# Fitting a nanobody to a helical face of acylphosphatase

How do you grip a helix whose exposed face offers little more than a glycine and an alanine? That was the problem at this site on an acylphosphatase from Phanerochaetaceae. Aromatic rings lay to one side of this low patch, charged side chains ringed it, and a second helix and a loop completed the surface.

Target sequence: MALKSIEFSVSGLVQGVGYRYFVKGVARAEGLVGWVKNDPAGHVIGMAQGDGTAVETLKRELSIGPQHAKVTKVEVKSETSIDRLQFSSFNITY

Starting nanobody (VHH) sequence: DVQLQASGGGSVQAGGSLRLSCVASQNISIMEYLGWYRQVPGSQRERVALIFNGVPFYAGSVEGRFTISRDNAKNSIYLQMNNLKPEDSAVYYCRATRRNSYWGQGTQVTVSS

Predicted starting complex, target first:
């Protein structure tokens, strides 16, 4: 379908548990581009862009996380349609 | 250009075990992502387990019960399923990805109470 762009914030026990690496793996498997990082408040935040179906898959995976994470909230801060991808790959940033 | 053949499904009583196998037609050691998914009729296909660059991750519903593994020499991906529950009944699909995604044809798992 159309390309989508989302910004997200994930709350819970999500830092130090492999969460960002899990997100990178899912994103790349789905052909998404963007970035993910830890924020100082203890959340995992990021941006993902790609096919609308791939974005919806990522949203579901964000609420699940890896087995040692305890996700309490996934906030989609923005979700917009875009004409072109703004990143070349999906990476962990710092 | 990579073909995946899934097998090992079947019927089992709750509490039992099954081992799913997925044999690739080409070298899987170069794959960035290996995974197992499952689908029940009327639902979306859901991720059960994945290996991303050698690091495994599991869905919460199967944690501690299922183990994903690979054997590069046999070009195979496995899912060991222990302590099976009726809610684990589904068609299980293997997946391998580097630039393109390749899917197995599925293997049925049925767990009776």
């Amino acid at each position: 379908m159309a390309l989508k762009s989302i910004e997200f914030s994930v709350s819970g026990l999500v830092q130090g548990v492999g969460y960002r690496y899990f997100v990178k793996g899912v994103a790349r498997a789905e052909g998404l581009v963007g970035w993910v990082k830890n924020d100082p408040a203890g959340h995992v935040i990021g941006m993902a862009q790609g096919d609308g179906t791939a974005v919806e898959t990522l949203k579901r995976e964000l609420s699940i996380g890896p087995q040692h994470a305890k996700v309490t909230k996934v906030e989609v801060k923005s979700e917009t349609s875009i004409d072109r991808l703004q990143f070349s790959s999906f990476n962990i940033t710092y | 250009d990579v073909q995946l053949q899934a097998s090992g499904g079947g019927s089992v009583q709750a509490g039992g075990s099954l081992r799913l196998s997925c044999v690739a037609s080409q070298n899987i050691s170069i794959m960035e992502y290996l995974g197992w998914y499952r689908q029940v009729p009327g639902s979306q296909r859901e991720r059960v387990a994945l290996i991303f660059n050698g690091v495994p991750f599991y869905a919460g519903s199967v944690e501690g019960r299922f183990t994903i593994s690979r054997d590069n020499a046999k070009n195979s991906i496995y899912l060991q399923m222990n302590n099976l529950k009726p809610e684990d009944s589904a068609v299980y699909y293997c997946r391998a990805t580097r630039r393109n995604s390749y899917w197995g044809q599925g293997t049925q798992v049925t767990v009776s109470s």

Every structure and every effect on binding described here was predicted by computation rather than measured. Numbering runs sequentially along each chain, without an antibody scheme. All mutations were in the nanobody, and each mutant was built on the best design so far.

## CDR2 and the target's aromatic patch

The first mutant combined L50I, F52M and F57L in CDR2. L50 had only grazed target V26, whereas F52 lay against target Y21, K24 and G25, and F57 against Y21, F22 and P66. Predicted affinity decreased sharply, and the mutant was dropped. No reliable bound arrangement emerged. Flat rings may cover this patch better than aliphatic chains do, although the mutations were not tested separately.

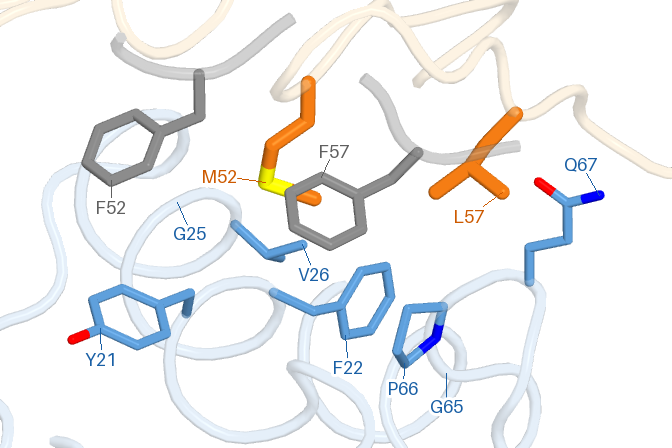
F52M and F57L near target Y21, F22, G25 and P66, with old side chains in gray, new ones in orange and target residues in blue. In every panel, a dashed line is a polar contact in that particular model; only those that persist from model to model count as bonds in the text.

Next came F52S, P56Y, R95F and S101E. F52 rested on the helix around target G25, while R95 in CDR3 leaned on target A29, hydrogen-bonded to its backbone and formed a salt bridge with E30. P56 and S101 merely brushed target Q67 and A29, respectively. The set was predicted to diminish binding greatly, so the starting design stayed. The complex could not be modelled with confidence, plausibly because a packing ring and a charge pair had gone at once.

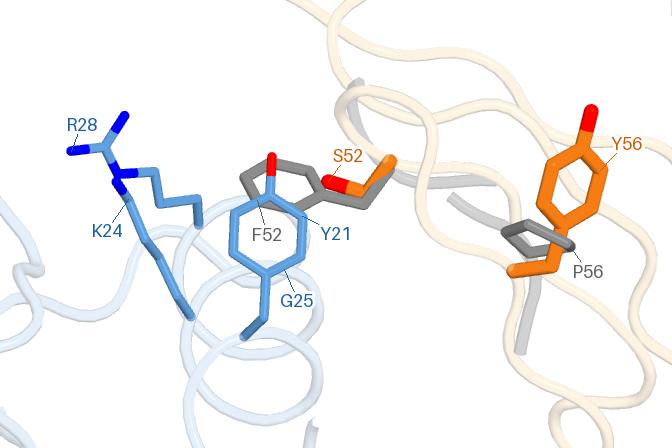
F52S and P56Y, overlaid on the earlier design's pose, with target Y21, K24, G25 and R28.

N53D and P56I changed two peripheral CDR2 residues, which had made glancing contact with target Y21 and Q67, respectively. Predicted affinity increased, and both mutations were carried forward. D53 now hydrogen-bonded to target Y21, while I56 still only skimmed Q67. A carboxylate is a good acceptor for a tyrosine hydroxyl, so the new bond is a reasonable explanation, but replacing the proline could also have helped the loop settle.

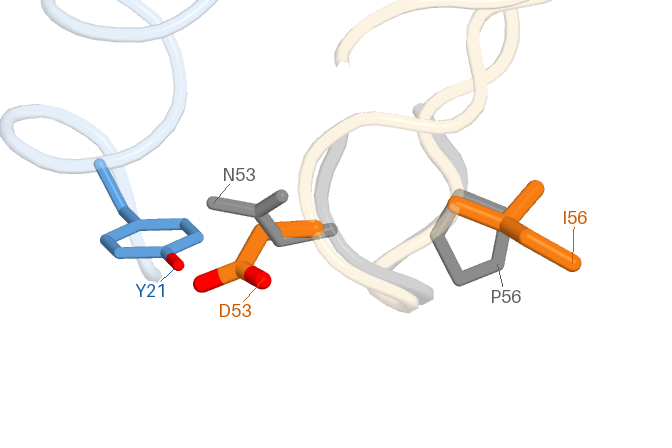
N53D and P56I, shown with target Y21.

## The loops along the central helix

Y33W enlarged a CDR1 ring that sat on target G25 and A29, and T97I altered a CDR3 residue at the fringe of A29. Together they were predicted to diminish binding severely and were discarded. There was no dependable pose to inspect. Glycine and alanine let a partner come very close to the helix backbone, and an indole may have been too bulky for that gap.

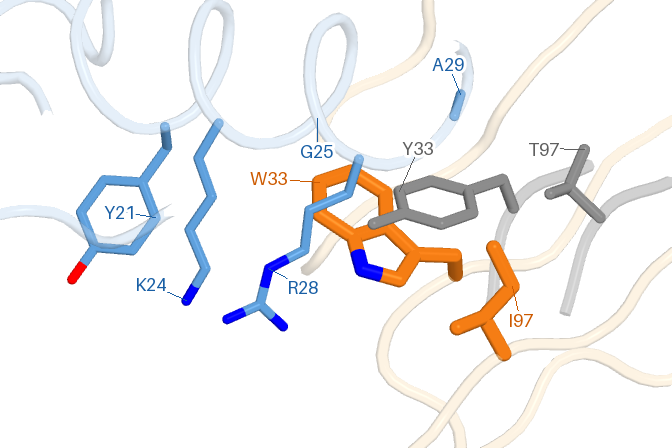
Y33W and T97I beside target Y21, K24, G25, R28 and A29.

Another mutant carried M31F, D53G, Y58P and T97S. M31 in CDR1 had no lasting target contact and T97 hardly reached target A29, but D53 hydrogen-bonded to target Y21, and Y58 in CDR2 made a backbone hydrogen bond to target Q67. Predicted affinity decreased steeply, leaving no trustworthy pose, and nothing was kept. Glycine removes the carboxylate, while proline restricts the backbone and lacks an amide hydrogen, so either could have unsettled CDR2.

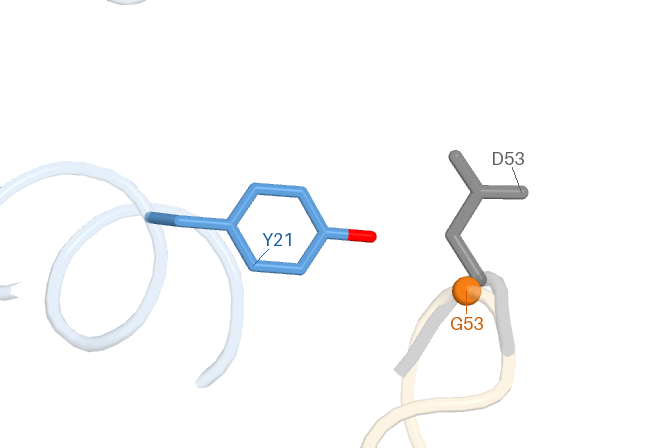
D53G next to target Y21.

Y33L, D53Y, V55A and I56V spanned two loops. Y33 had covered target G25 and A29, D53 and V55 both met target Y21, and I56 lay at the edge of target Q67. The result was a large decrease in predicted affinity, and the mutant was set aside. Its placement was uncertain, but changing two of Y21's partners along with a residue on the helix may have disturbed too much of the fit.

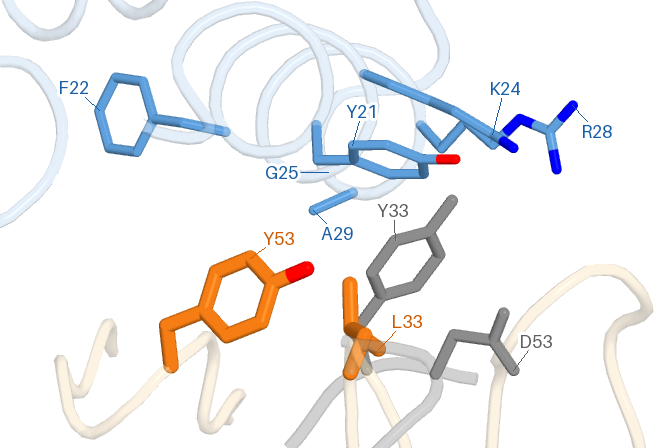
Y33L and D53Y with target Y21, F22, K24, G25, R28 and A29.

E32D shortened the CDR1 acid that formed a salt bridge with target R28, and I56T put a polar group where isoleucine had brushed target Q67. This pair was predicted to diminish binding and was not retained. D32 held no steady contact with the target, whereas T56 grazed Q67 as before. The likeliest reading is that reach mattered: aspartate has glutamate's charge but is one methylene shorter.

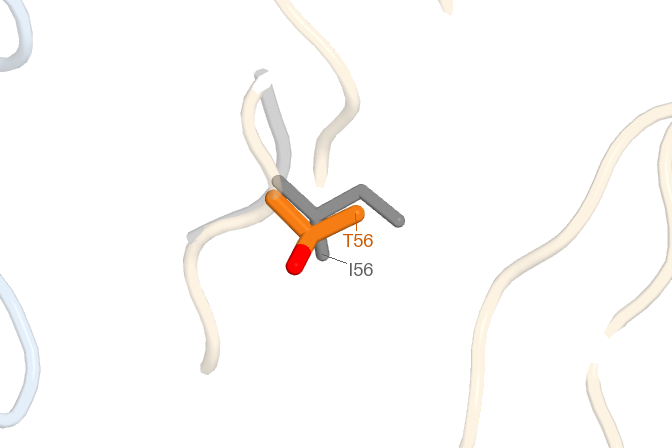
I56T, with no target residue near enough to be drawn.

D53N and V55P were then combined with R95T and S101E. The first two positions had contacted target Y21, R95 had engaged target A29 and E30, and S101 had lightly touched A29. Predicted affinity decreased greatly, with no convincing pose, and the best design so far stood. Asparagine at 53 had been tolerated in the starting design, so suspicion falls more on the other mutations. Removing a positive charge and adding a negative one may have suited the area around target E30 poorly.

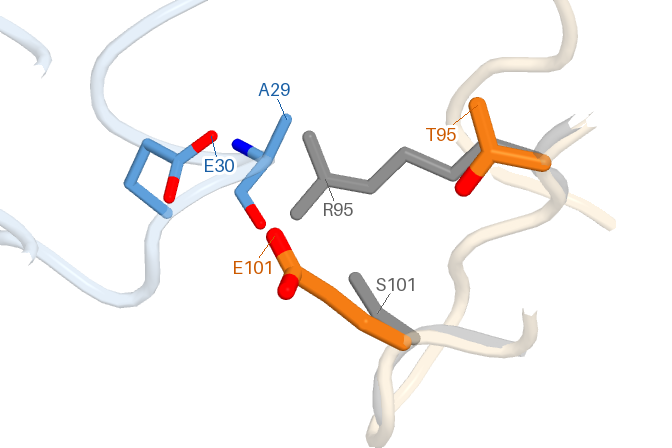
R95T and S101E, superimposed on the earlier design's pose, near target A29 and E30.

Y33P and D53L replaced the ring over target G25 and A29 and the hydrogen-bond partner of target Y21. They were predicted to diminish binding markedly and went no further. No clear bound structure was obtained. Leucine's side chain cannot accept a hydrogen bond, and proline may have distorted CDR1.

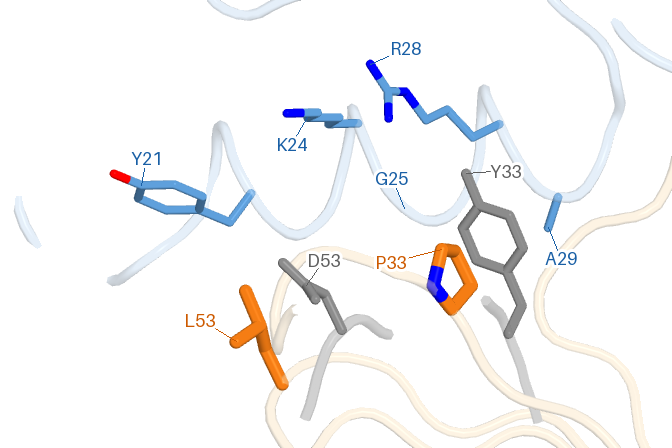
Y33P and D53L alongside target Y21, K24, G25, R28 and A29.

Y33D and F52S exchanged both rings that met at target G25, one extending toward A29 and the other toward Y21 and K24. A large decrease in predicted affinity followed, and both rings were kept. The mutant could not be placed reliably. Small polar groups would probably cover this stretch poorly, and burying aspartate without a partner is costly.

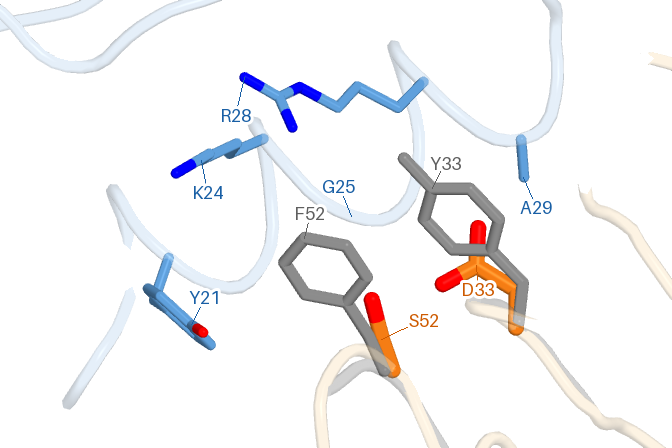
F52S and Y33D, laid over the earlier design's pose, with target Y21, K24, G25, R28 and A29.

E32K and R95N changed the residues that paired with target R28 and E30, respectively. Predicted affinity decreased sharply, and the mutant was rejected. Without a credible pose the reason is an inference, but lysine would face a like charge in R28, and asparagine could not form a salt bridge with E30.

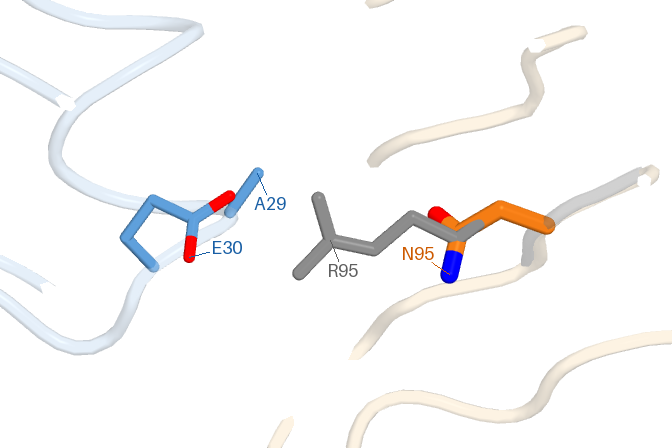
R95N, overlaid on the earlier design's pose, beside target A29 and E30.

In the mutant with F52L, I56V, T97G and S101D, only F52 had been firmly seated, on target Y21, K24 and G25. I56 had skimmed target Q67, and the two CDR3 residues had skimmed A29. The combination was predicted to diminish binding greatly and was abandoned. It gave no well-defined complex. Loss of the ring again seems a likely contributor, though a looser or more acidic CDR3 could also have mattered.

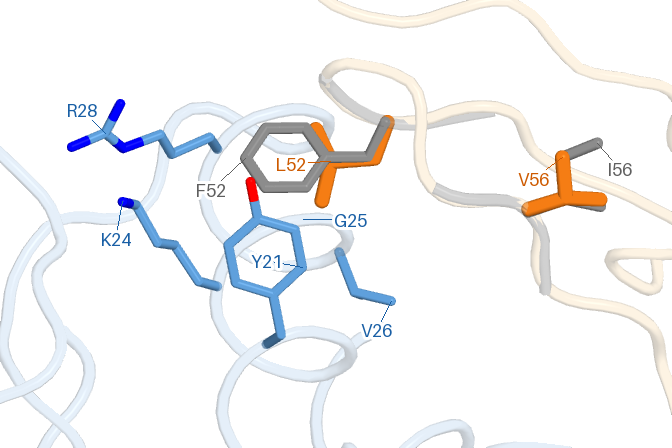
F52L and I56V, placed on the earlier design's pose, with target Y21, K24, G25, V26 and R28.

Y33W was also paired with I56L, altering the contact with target G25 and A29 and the marginal one with Q67. Predicted affinity decreased steeply, and neither mutation was adopted. The binding mode was again unresolved. Tryptophan had now fared badly with two different companions, which strengthens the idea that it crowded the helix.

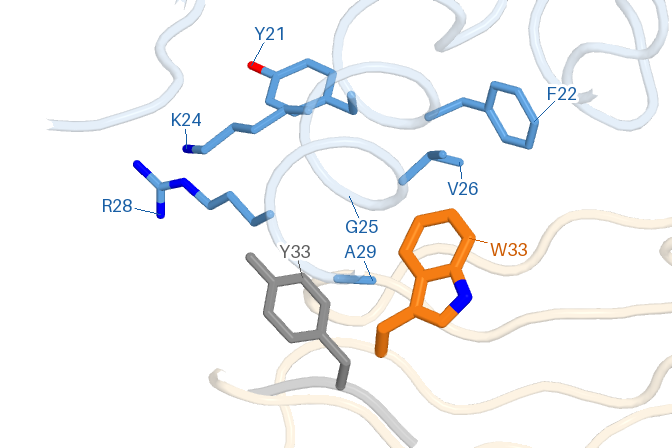
Y33W amid target Y21, F22, K24, G25, V26, R28 and A29.

## The two flanks, at target A29 and Q67

Y58L, R95Y and T97S involved opposite ends of the interface. Y58 had made the backbone hydrogen bond to target Q67, R95 had held target A29 and E30, and T97 had just reached A29. These mutations were predicted to boost binding strongly, and the mutant became the best design so far.

The nanobody shifted on the target. Y95 lay against target A29 without the arginine's polar bonds, L58 only grazed Q67, and S97 had no stable contact. Binder E32 gained a salt bridge with target K24. Binder Y33 left A29, settled against K24 and hydrogen-bonded to the backbone of target Y21, while framework Q44 lost its hold on target R60. The benefit may have come from this reseating as a whole, and no single mutation can be credited.

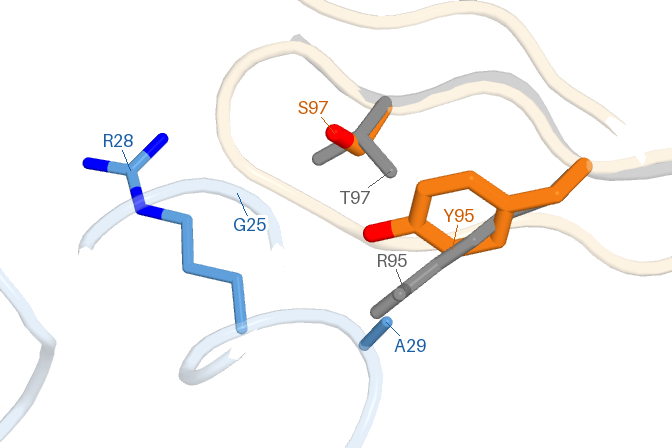
R95Y and T97S near target G25, R28 and A29, with the old binder laid onto the new pose.

On that background, Y95R and S97A replaced the tyrosine resting on target A29 and a serine with no steady partner. Predicted affinity decreased greatly, so Y95 and S97 stayed. No reliable pose was found, and the contacts do not explain the result, since arginine had served at 95 earlier. Its value apparently depended on the surrounding residues.

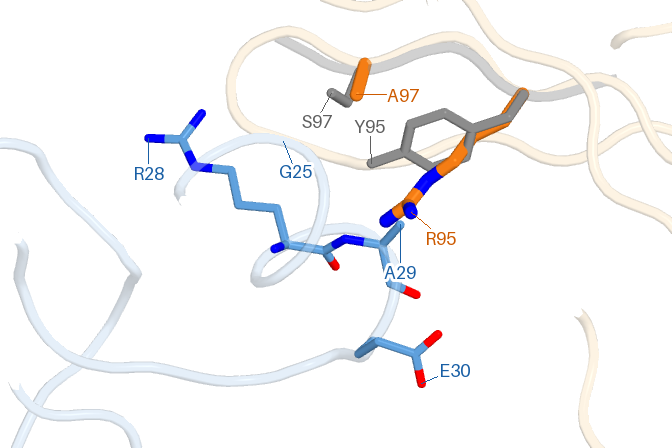
Y95R and S97A, superimposed on the earlier design's pose, with target G25, R28, A29 and E30.

Y95R and S97A were then tried together with Y33V and L58Y. In the best design so far, Y33 lay on target K24 and G25 and hydrogen-bonded to the backbone of Y21 and G25. L58 brushed target Q67, Y95 covered A29, and S97 had no regular contact. Predicted affinity increased, and all four mutations were kept.

The pose shifted again. V33 sat on target A29, which A97 lightly touched. Y58 recovered its backbone bond to target Q67, and R95 its bonds to A29 and E30. Binder Q44, R47 and F52 gained packing against target R60, E61 and K24, respectively. In exchange, binder E32 lost its bridge to K24, and binder Y37 and L50 stopped packing against A29 and G25. Only Y33V and L58Y separated this mutant from the previous one, so one or both made the difference, perhaps by seating the nanobody where R95 could reach E30.

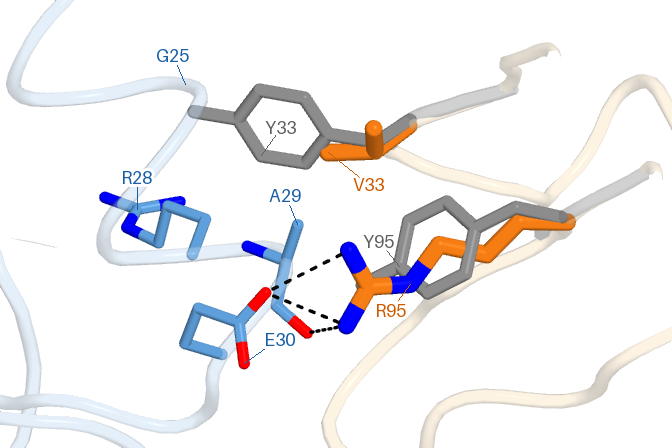
Y33V and Y95R beside target G25, R28, A29 and E30, with the old binder overlaid on the new pose.

## The interface as a whole

That mutant was the best design overall. It differed from the start by Y33V, N53D, P56I and T97A, and its predicted affinity was far higher.

Final sequence: DVQLQASGGGSVQAGGSLRLSCVASQNISIMEVLGWYRQVPGSQRERVALIFDGVIFYAGSVEGRFTISRDNAKNSIYLQMNNLKPEDSAVYYCRAARRNSYWGQGTQVTVSS

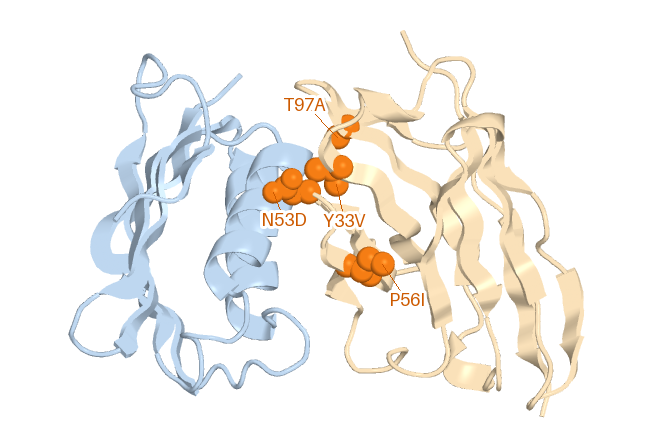
The whole final complex, with the target in pale blue, the binder in pale orange and side chains that differ from the start as orange spheres.

The predictions favored an aromatic core, with binder F52 across target Y21, K24, G25 and R28, and F57 against Y21, F22 and P66. Around it they favored long, complementary charges: binder E32 for target R28, framework R47 for E61, and R95 for E30. R47 also lay against target F22 and hydrogen-bonded to the backbone of G65, while binder Y58 and E63 held target Q67. Aspartate at 53 came with a predicted gain, although its bond to Y21 was not among the final design's main contacts.

Positions 33 and 95 appeared to depend on context. Valine or tyrosine fitted at 33, and tyrosine could replace arginine at 95 in a shifted pose. The predictions argued against tryptophan at 33, a shortened or reversed charge at 32, and loss of the core phenylalanines. Mutants with leucine, proline or aspartate at 33, new prolines in CDR2 or an acid at 101 also fared poorly, though each carried other mutations that could share the blame.